Substitutions in a minibinder against a Kineosporia universal stress protein

The target is a universal stress protein from an unclassified Kineosporia.

Target sequence: MSENAAVRPVTTSIVVVGVDDTESSRRALAWAAQEAVRRGATLQVVTAWTWDAAEGAPLAAVDPGTLMEIAEETQSKAVDEIVGAMAEPPVVAREVVRATAAEALVEASRHADLVVVGTHGRGPVRSVLLGSVSQSVIKHSECPVVVMPPVHSHESRSEDVALSEG

Starting binder sequence: EIRARLLPGGILQITIYDDGIHLELYIPLRRLRRRPTSFSFRSVDDDGREKTFTLRVAALDDDDDDTLTYAVIVEAQ

Predicted structure:
Amino acid sequence: MSENAAVRPVTTSIVVVGVDDTESSRRALAWAAQEAVRRGATLQVVTAWTWDAAEGAPLAAVDPGTLMEIAEETQSKAVDEIVGAMAEPPVVAREVVRATAAEALVEASRHADLVVVGTHGRGPVRSVLLGSVSQSVIKHSECPVVVMPPVHSHESRSEDVALSEG
Amino acid sequence: EIRARLLPGGILQITIYDDGIHLELYIPLRRLRRRPTSFSFRSVDDDGREKTFTLRVAALDDDDDDTLTYAVIVEAQ
């Protein structure tokens, strides 16, 4: 079980969810919180922020401390509204991380049973309209990823499960 | 309504459409190579009832270099 290099796996059931200021991430949070309760898992809520000196340094209103506080506020609001409304909420572990959202979520996937993300796309008819974060997480995650697609349209297709068709 | 697809990069996509439930699950195959896996997840349908989906995925043939066949069984309650 032990690996080299200070890796110490802990048998903890963890559901990770990415949260930002979007409605799809709030739907993802709500779903992940219920799933964590069903599993008896800890809900790890991850919100990422980045500061790039080339992007924001010239303006005095944008500094790393402000960006971190905005991320913390965004996360706290979502968690309070959604998890705080639950009669039996899960155990919540909150993280605000200086990283891209994809980097933070991929790293969290190394120790999680499930990662939940929202999407910024429109209906998944012919092409999947995933945001760049969800696409990167899907590609690099070390655990299964659930994506909460938009629910504006309920067009579903009937189809038997088929795998490996010639 | 349940669909399974194998995507480039070794990702198994499971899509579920059921009475207002739209979920997409992506499973990296490197996780499956070690062992067949089974897990469940839940969602709420249009009537407010919880539905449980149990997924079982197993490799059927691991002989040839570049070809691997998977069986996917998804049960909905």
């Amino acid at each position: 079980m032990s690996e080299n290099a200070a890796v110490r796996p802990v048998t903890t059931s963890i559901v990770v969810v990415g949260v930002d200021d979007t409605e799809s991430s709030r739907r993802a949070l709500a779903w992940a919180a219920q799933e964590a309760v069903r599993r008896g898992a800890t809900l790890q809520v991850v919100t990422a922020w980045t500061w790039d000196a080339a992007e924001g340094a010239p303006l005095a209103a944008v500094d790393p401390g402000t960006l971190m506080e905005i991320a913390e506020e965004t996360q706290s609001k979502a968690v309070d509204e959604i998890v705080g409304a639950m009669a039996e909420p899960p155990v919540v572990a909150r993280e605000v991380v200086r990283a891209t959202a994809a980097e933070a979520l991929v790293e969290a996937s190394r120790h999680a049973d499930l990662v939940v993300v929202g999407t910024h796309g429109r209906g998944p008819v012919r092409s999947v309209l995933l945001g760049s974060v969800s696409q990167s997480v899907i590609k690099h995650s070390e655990c299964p990823v659930v994506v909460m697609p938009p629910v504006h349209s309920h067009e579903s297709r009937s189809e038997d499960v088929a795998l490996s068709e010639g | 309504e349940i669909r399974a697809r194998l995507l480039p990069g070794g990702i198994l996509q499971i899509t579920i459409y059921d009475d207002g439930i739209h979920l997409e699950l992506y499973i990296p195959l490197r996780r499956l190579r070690r062992r067949p896996t089974s897990f469940s997840f839940r969602s709420v349908d249009d009537d407010g009832r919880e539905k449980t989906f149990t997924l079982r995925v197993a490799a059927l043939d691991d002989d040839d270099d570049d070809t691997l066949t998977y069986a996917v069984i998804v049960e909905a309650q």

All structures and binding effects described here are computed, and experiments would be needed to confirm them.

1. The first round applies E1I+E24I+L25F+S40T to the starting binder. E24 shares a backbone hydrogen bond with target V147, L25 grazes target L114 and P144 to V146, S40 grazes target E35 and R39, and E1 has no lasting contact. Built from the parent sequence, the variant is predicted to be the weaker binder and is dropped. It cannot be placed reliably on the target, leaving the cause unresolved.

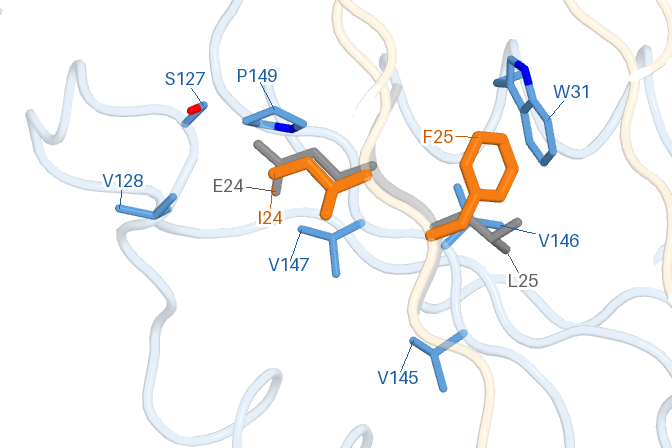
E24I+L25F with target W31, V128 and V145 to V147; old side chains are gray, new ones orange and target residues blue. The close-ups each come from a single predicted structure, whose polar contacts are dashed; the text goes by what most predictions agree on, which may be fewer bonds.

2. R3G+S43A shortens two binder side chains: R3 has no regular partner, and S43 brushes target W31. Modelled binding is essentially unaltered, and the parent sequence stays. Neither new residue holds a contact. The binder shifts so that its R31 hydrogen-bonds to the backbone of target I138 and K139 and meets target H140, apparently without net benefit.

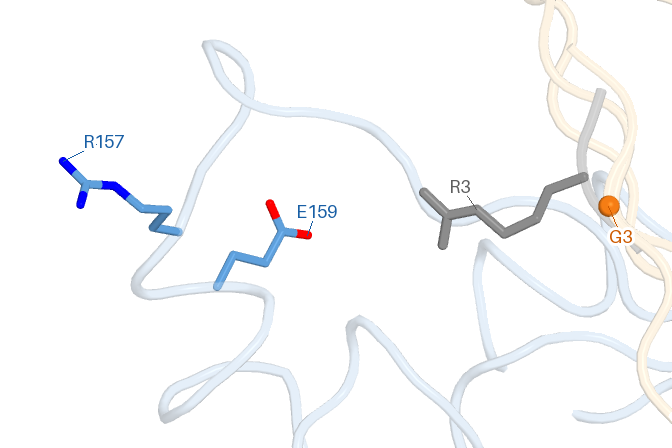
R3G with target R157 and E159.

3. In A4I+Y26L+R42Y+T69V, only Y26 and R42 engage the target beforehand. Y26 lies against target I138 and V147 and pairs its backbone with target V145; R42 makes a backbone hydrogen bond to target W31 and rests against the similarly charged target R38. The computed effect on binding is unfavorable, and the set is discarded. No dependable complex emerges. Losing the aromatic ring at position 26 may cost hydrophobic packing, but that substitution is not tested alone.

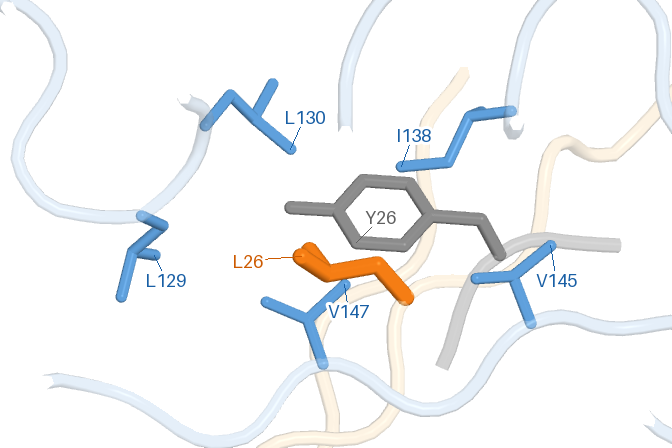
Y26L with target I138, V145 and V147.

4. L23M+T52V+D66E replaces L23, which loosely touches target W31 and V146 to P149, and two residues without persistent contacts. Set against the parent sequence, the variant is predicted to be a far stronger binder, and it becomes the new parent. In a shifted pose, M23 settles against target W31 and V146, V52 grazes target R38, and E66 remains unengaged. Binder E24 gains target V128, while binder H22 leaves target P149. Flexible methionine plausibly fits this hydrophobic surface better than branched leucine, although the gain belongs to the whole set.

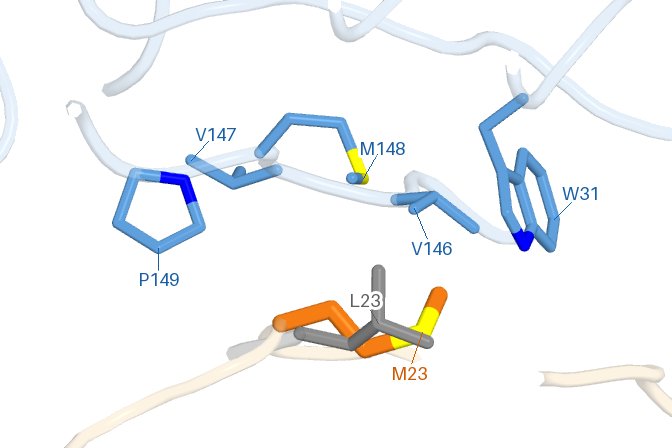
L23M with target W31 and V146 to P149.

5. P28Y+R42E+V52D alters P28, which rests on target C143, and R42 and V52, both near target R38. In predicted binding, the variant is far inferior to the parent sequence and is not kept. Without a trustworthy pose, the reason is conjectural: tyrosine may not fit where the compact proline sits, or aspartate, a poor strand former, may unsettle the binder's fifth strand.

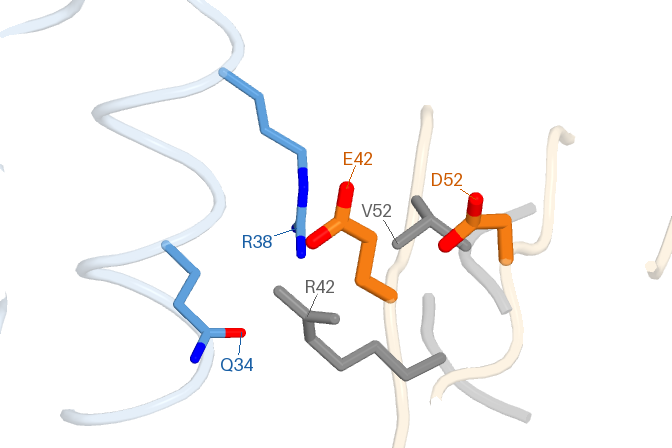
R42E+V52D, laid onto the parent's pose, with target Q34 and R38.

6. Before E24I+I27L+P28L+V52W, binder E24 contacts target V128 and V147, I27 and P28 lie on target P144 and C143 respectively, and V52 grazes target R38. The variant is modelled as the weaker binder, so the parent sequence stands. The pose moves, but I24 keeps the backbone bond to target V147 and L27 stays on target P144. W52 leans on target R38, and binder H22 hydrogen-bonds to target R27. However, I24 loses target V128, and L28 trades target C143 for glancing contacts with target K139 and S141. Proline is also replaced in round 5, so its loss may contribute to both outcomes.

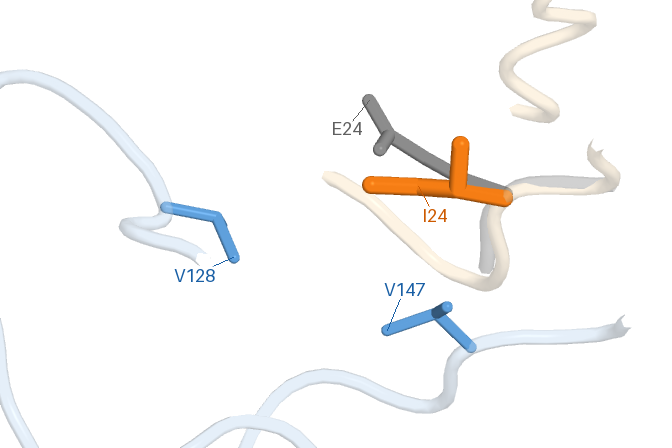
E24I with target V128 and V147.

7. R35H+S38T changes R35, a loop residue without a stable partner, and S38, which makes a backbone hydrogen bond to target R39. The prediction is severely impaired binding, and the pair is rejected. H35 is likewise unengaged, T38 only brushes target R39, and binder H22 regains target P149. Threonine's extra methyl group may disturb the hydrogen bond's geometry, though the contacts hardly explain so large a loss.

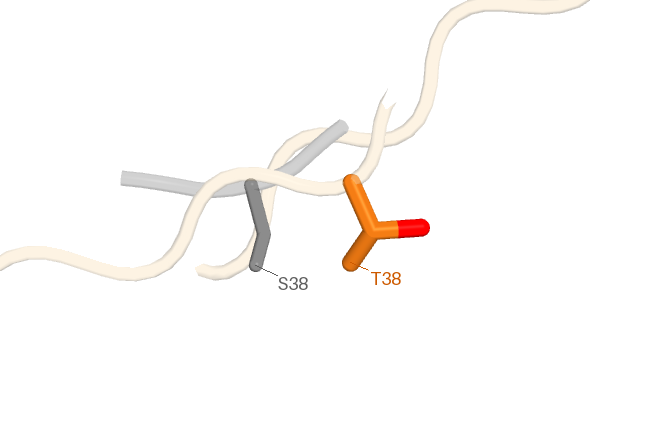
S38T, with no target residue near enough to be drawn.

8. F39I+T54R replaces F39, seated on target L114, P144 and V146, and T54, which holds no contact. The expected effect on binding is highly favorable, and both substitutions are carried forward. I39 keeps target L114 and V146 and reaches target W31, while binder T37 takes up target P144. R54 forms a salt bridge with target E35, despite the nearby positive charge of target R39. Better hydrophobic fit, the ion pair or both could be responsible. Binder E24 loses target V128, suggesting that this contact is dispensable.

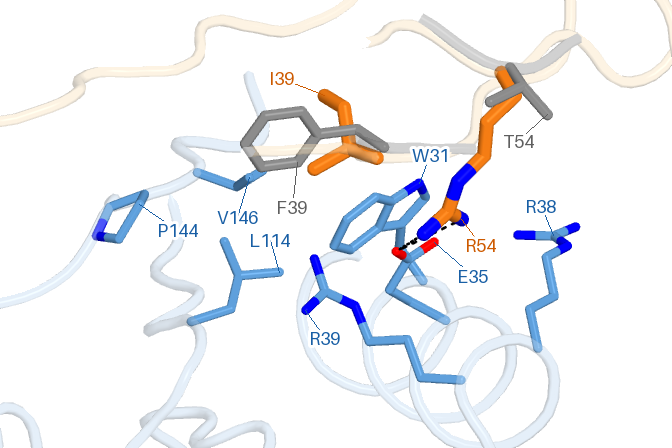
F39I+T54R with target W31, E35, R38, R39, L114, P144 and V146.

9. Y17D+D64P+A71R involves three binder residues with no sustained target contact. Compared with the parent sequence, the variant is computed to be a roughly equivalent binder and is not adopted. The new residues also stay out of the interface, which probably explains why their charges matter little.

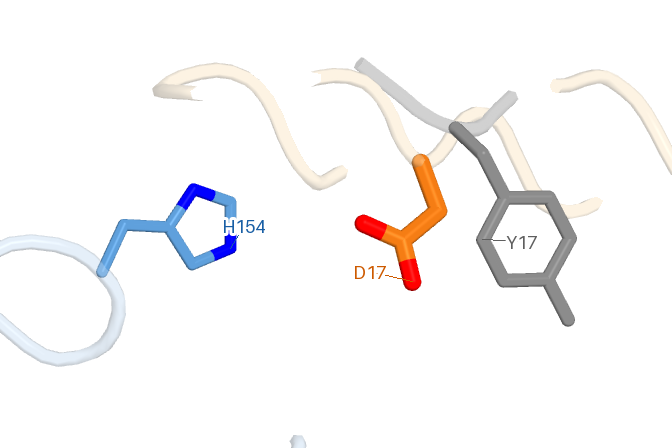
Y17D with target H154.

10. M23R+I39S exchanges M23, now against target W31 and M148, and I39, against target W31, L114 and V146. The pair is predicted to leave binding far inferior to that of the parent sequence, and it is discarded. No credible bound arrangement is found. A charged arginine and a small polar serine presumably suit this nonpolar patch poorly, though their effects cannot be separated.

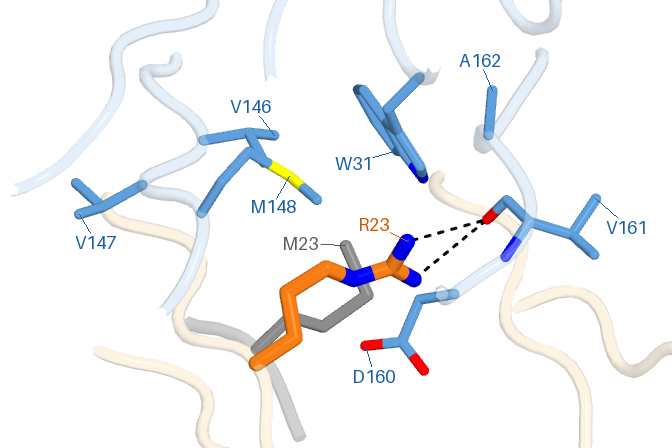
M23R with target W31 and V146 to M148.

11. In D19P+H22Y+F41Y+R42E, the outgoing D19 and F41 graze target H152 and W31 respectively, H22 makes a backbone hydrogen bond to target R27, and R42 sits near target R38. The variant is predicted to be the stronger binder and becomes the parent sequence. E42 forms a salt bridge with target R38, Y22 lies against target P149, and binder M23 recovers target V146. Y41 still only grazes target W31, and P19 is unengaged. Turning repulsion into attraction probably contributes, and suggests that R42E alone does not account for round 5.

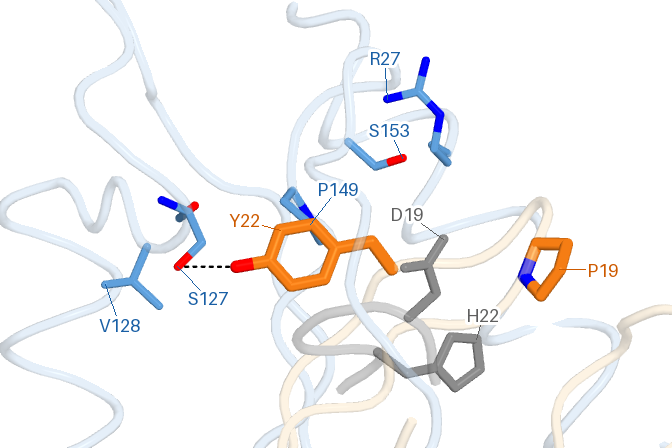
H22Y+D19P with target R27, S127, V128, P149 and S153.

12. V44I+D61N+D64P changes one strand residue and two loop residues, none in regular contact with the target. Computed binding is about the same, and the parent sequence is retained. The replacements gain no contacts, consistent with a region that has little part in recognition.

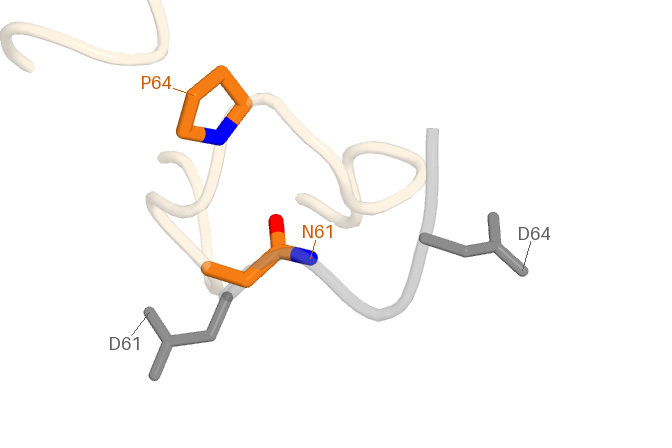
D61N+D64P, with no target residue within drawing range.

13. R31L+D61N+D63H+T67M alters three unengaged loop residues and R31, which hydrogen-bonds to the backbone of target E142 and lies along target C143 and P144. The predicted effect on binding is approximately null, and the set is not kept. L31 retains only target C143, and binder P28 loses its contact with that residue. These particular contacts therefore seem to add little.

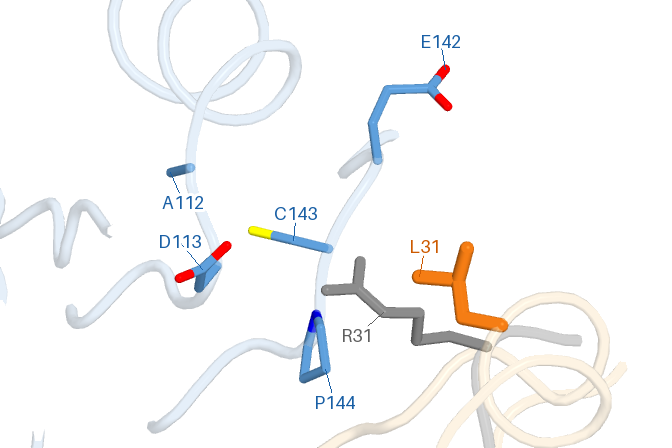
R31L with target E142, C143 and P144.

14. R3Y+R31Y+S38Y+I39R replaces the unengaged R3, R31 beside target E142 to P144, S38 bonded to target R39, and I39 on target W31, L114 and V146. Against the parent sequence, the variant is modelled as a far weaker binder and is rejected. In a shifted pose, Y3 stays free, Y31 keeps target C143 and P144, and Y38 hydrogen-bonds to target R39 and meets target P144. Binder R39 leaves the hydrophobic patch, making only a backbone hydrogen bond to target R39. Binder T37 loses target P144, and binder S40 loses backbone bonds to target W31 and E35. As in round 10, a polar residue at binder position 39 is a likely contributor.

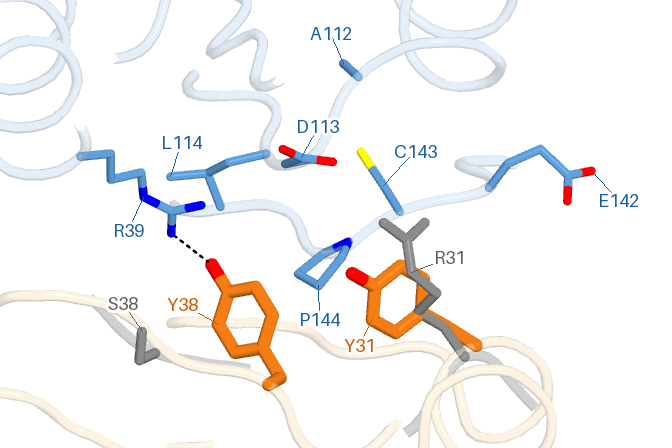
R31Y+S38Y with target R39, L114 and E142 to P144.

15. E1D+L25K+E42D changes the unengaged E1, L25, which lightly touches target L114 and P144 to V146, and E42, the salt-bridge partner of target R38. Expected binding is far inferior to that of the parent sequence, which is kept. The variant has no reliable pose. Lysine may bring charge into nonpolar surroundings, and the shorter aspartate may reach target R38 less well.

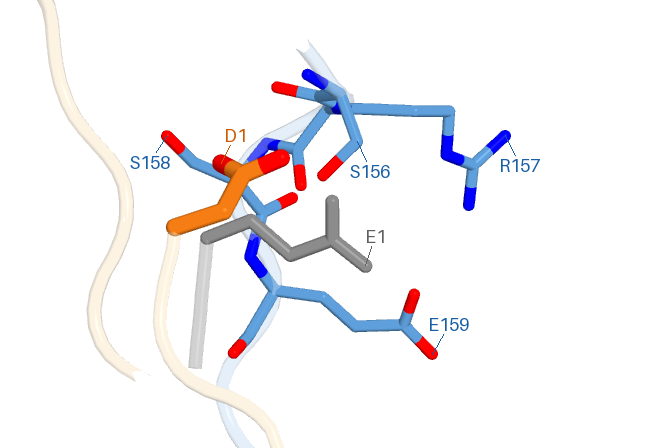
E1D, laid onto the parent's pose, with target S156 to E159.

The best design is that of round 11, which also carries the substitutions from rounds 4 and 8. Its interface is confidently modelled, and it is predicted to bind far better than the starting design.

Final binder sequence: EIRARLLPGGILQITIYDPGIYMELYIPLRRLRRRPTSISYESVDDDGREKVFRLRVAALDDDDDETLTYAVIVEAQ

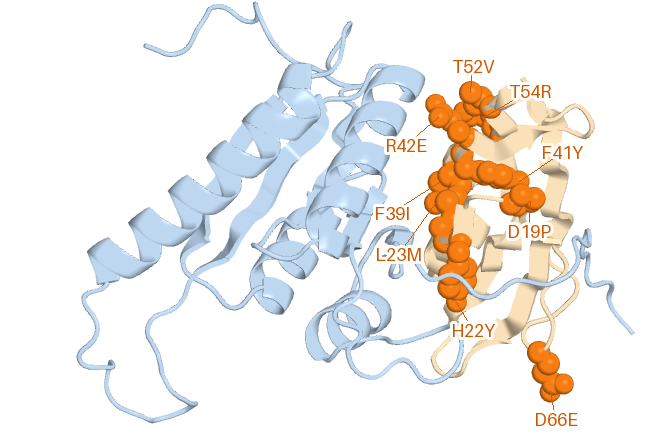
The final complex, with the target pale blue, the binder pale orange and side chains that differ from the start as orange spheres.

The predictions favor a binder that pairs a strand with target V145 and V147, here through the backbones of Y26 and E24, and surrounds it with hydrophobic packing. Binder positions 23 and 39 do best with nonpolar side chains, methionine and isoleucine, covering target W31, L114, V146 and M148. Binder I11 and the aromatic Y26 cover target I138, while Y22, I27 and P28 meet target P149, P144 and C143 respectively. Along the target helix, complementary charges appear favored: glutamate at binder position 42 for target R38, and arginine at 54 for target E35, alongside backbone hydrogen bonds from binder S38 and S40.

Because every substitution is tested with others, these preferences remain inferences. Changes at binder loop positions 61 to 64 seem to offer little. The predictions argue most strongly against charged or polar residues at binder positions 23, 25 and 39, and more tentatively against enlarging S38 or replacing E24, Y26 or P28.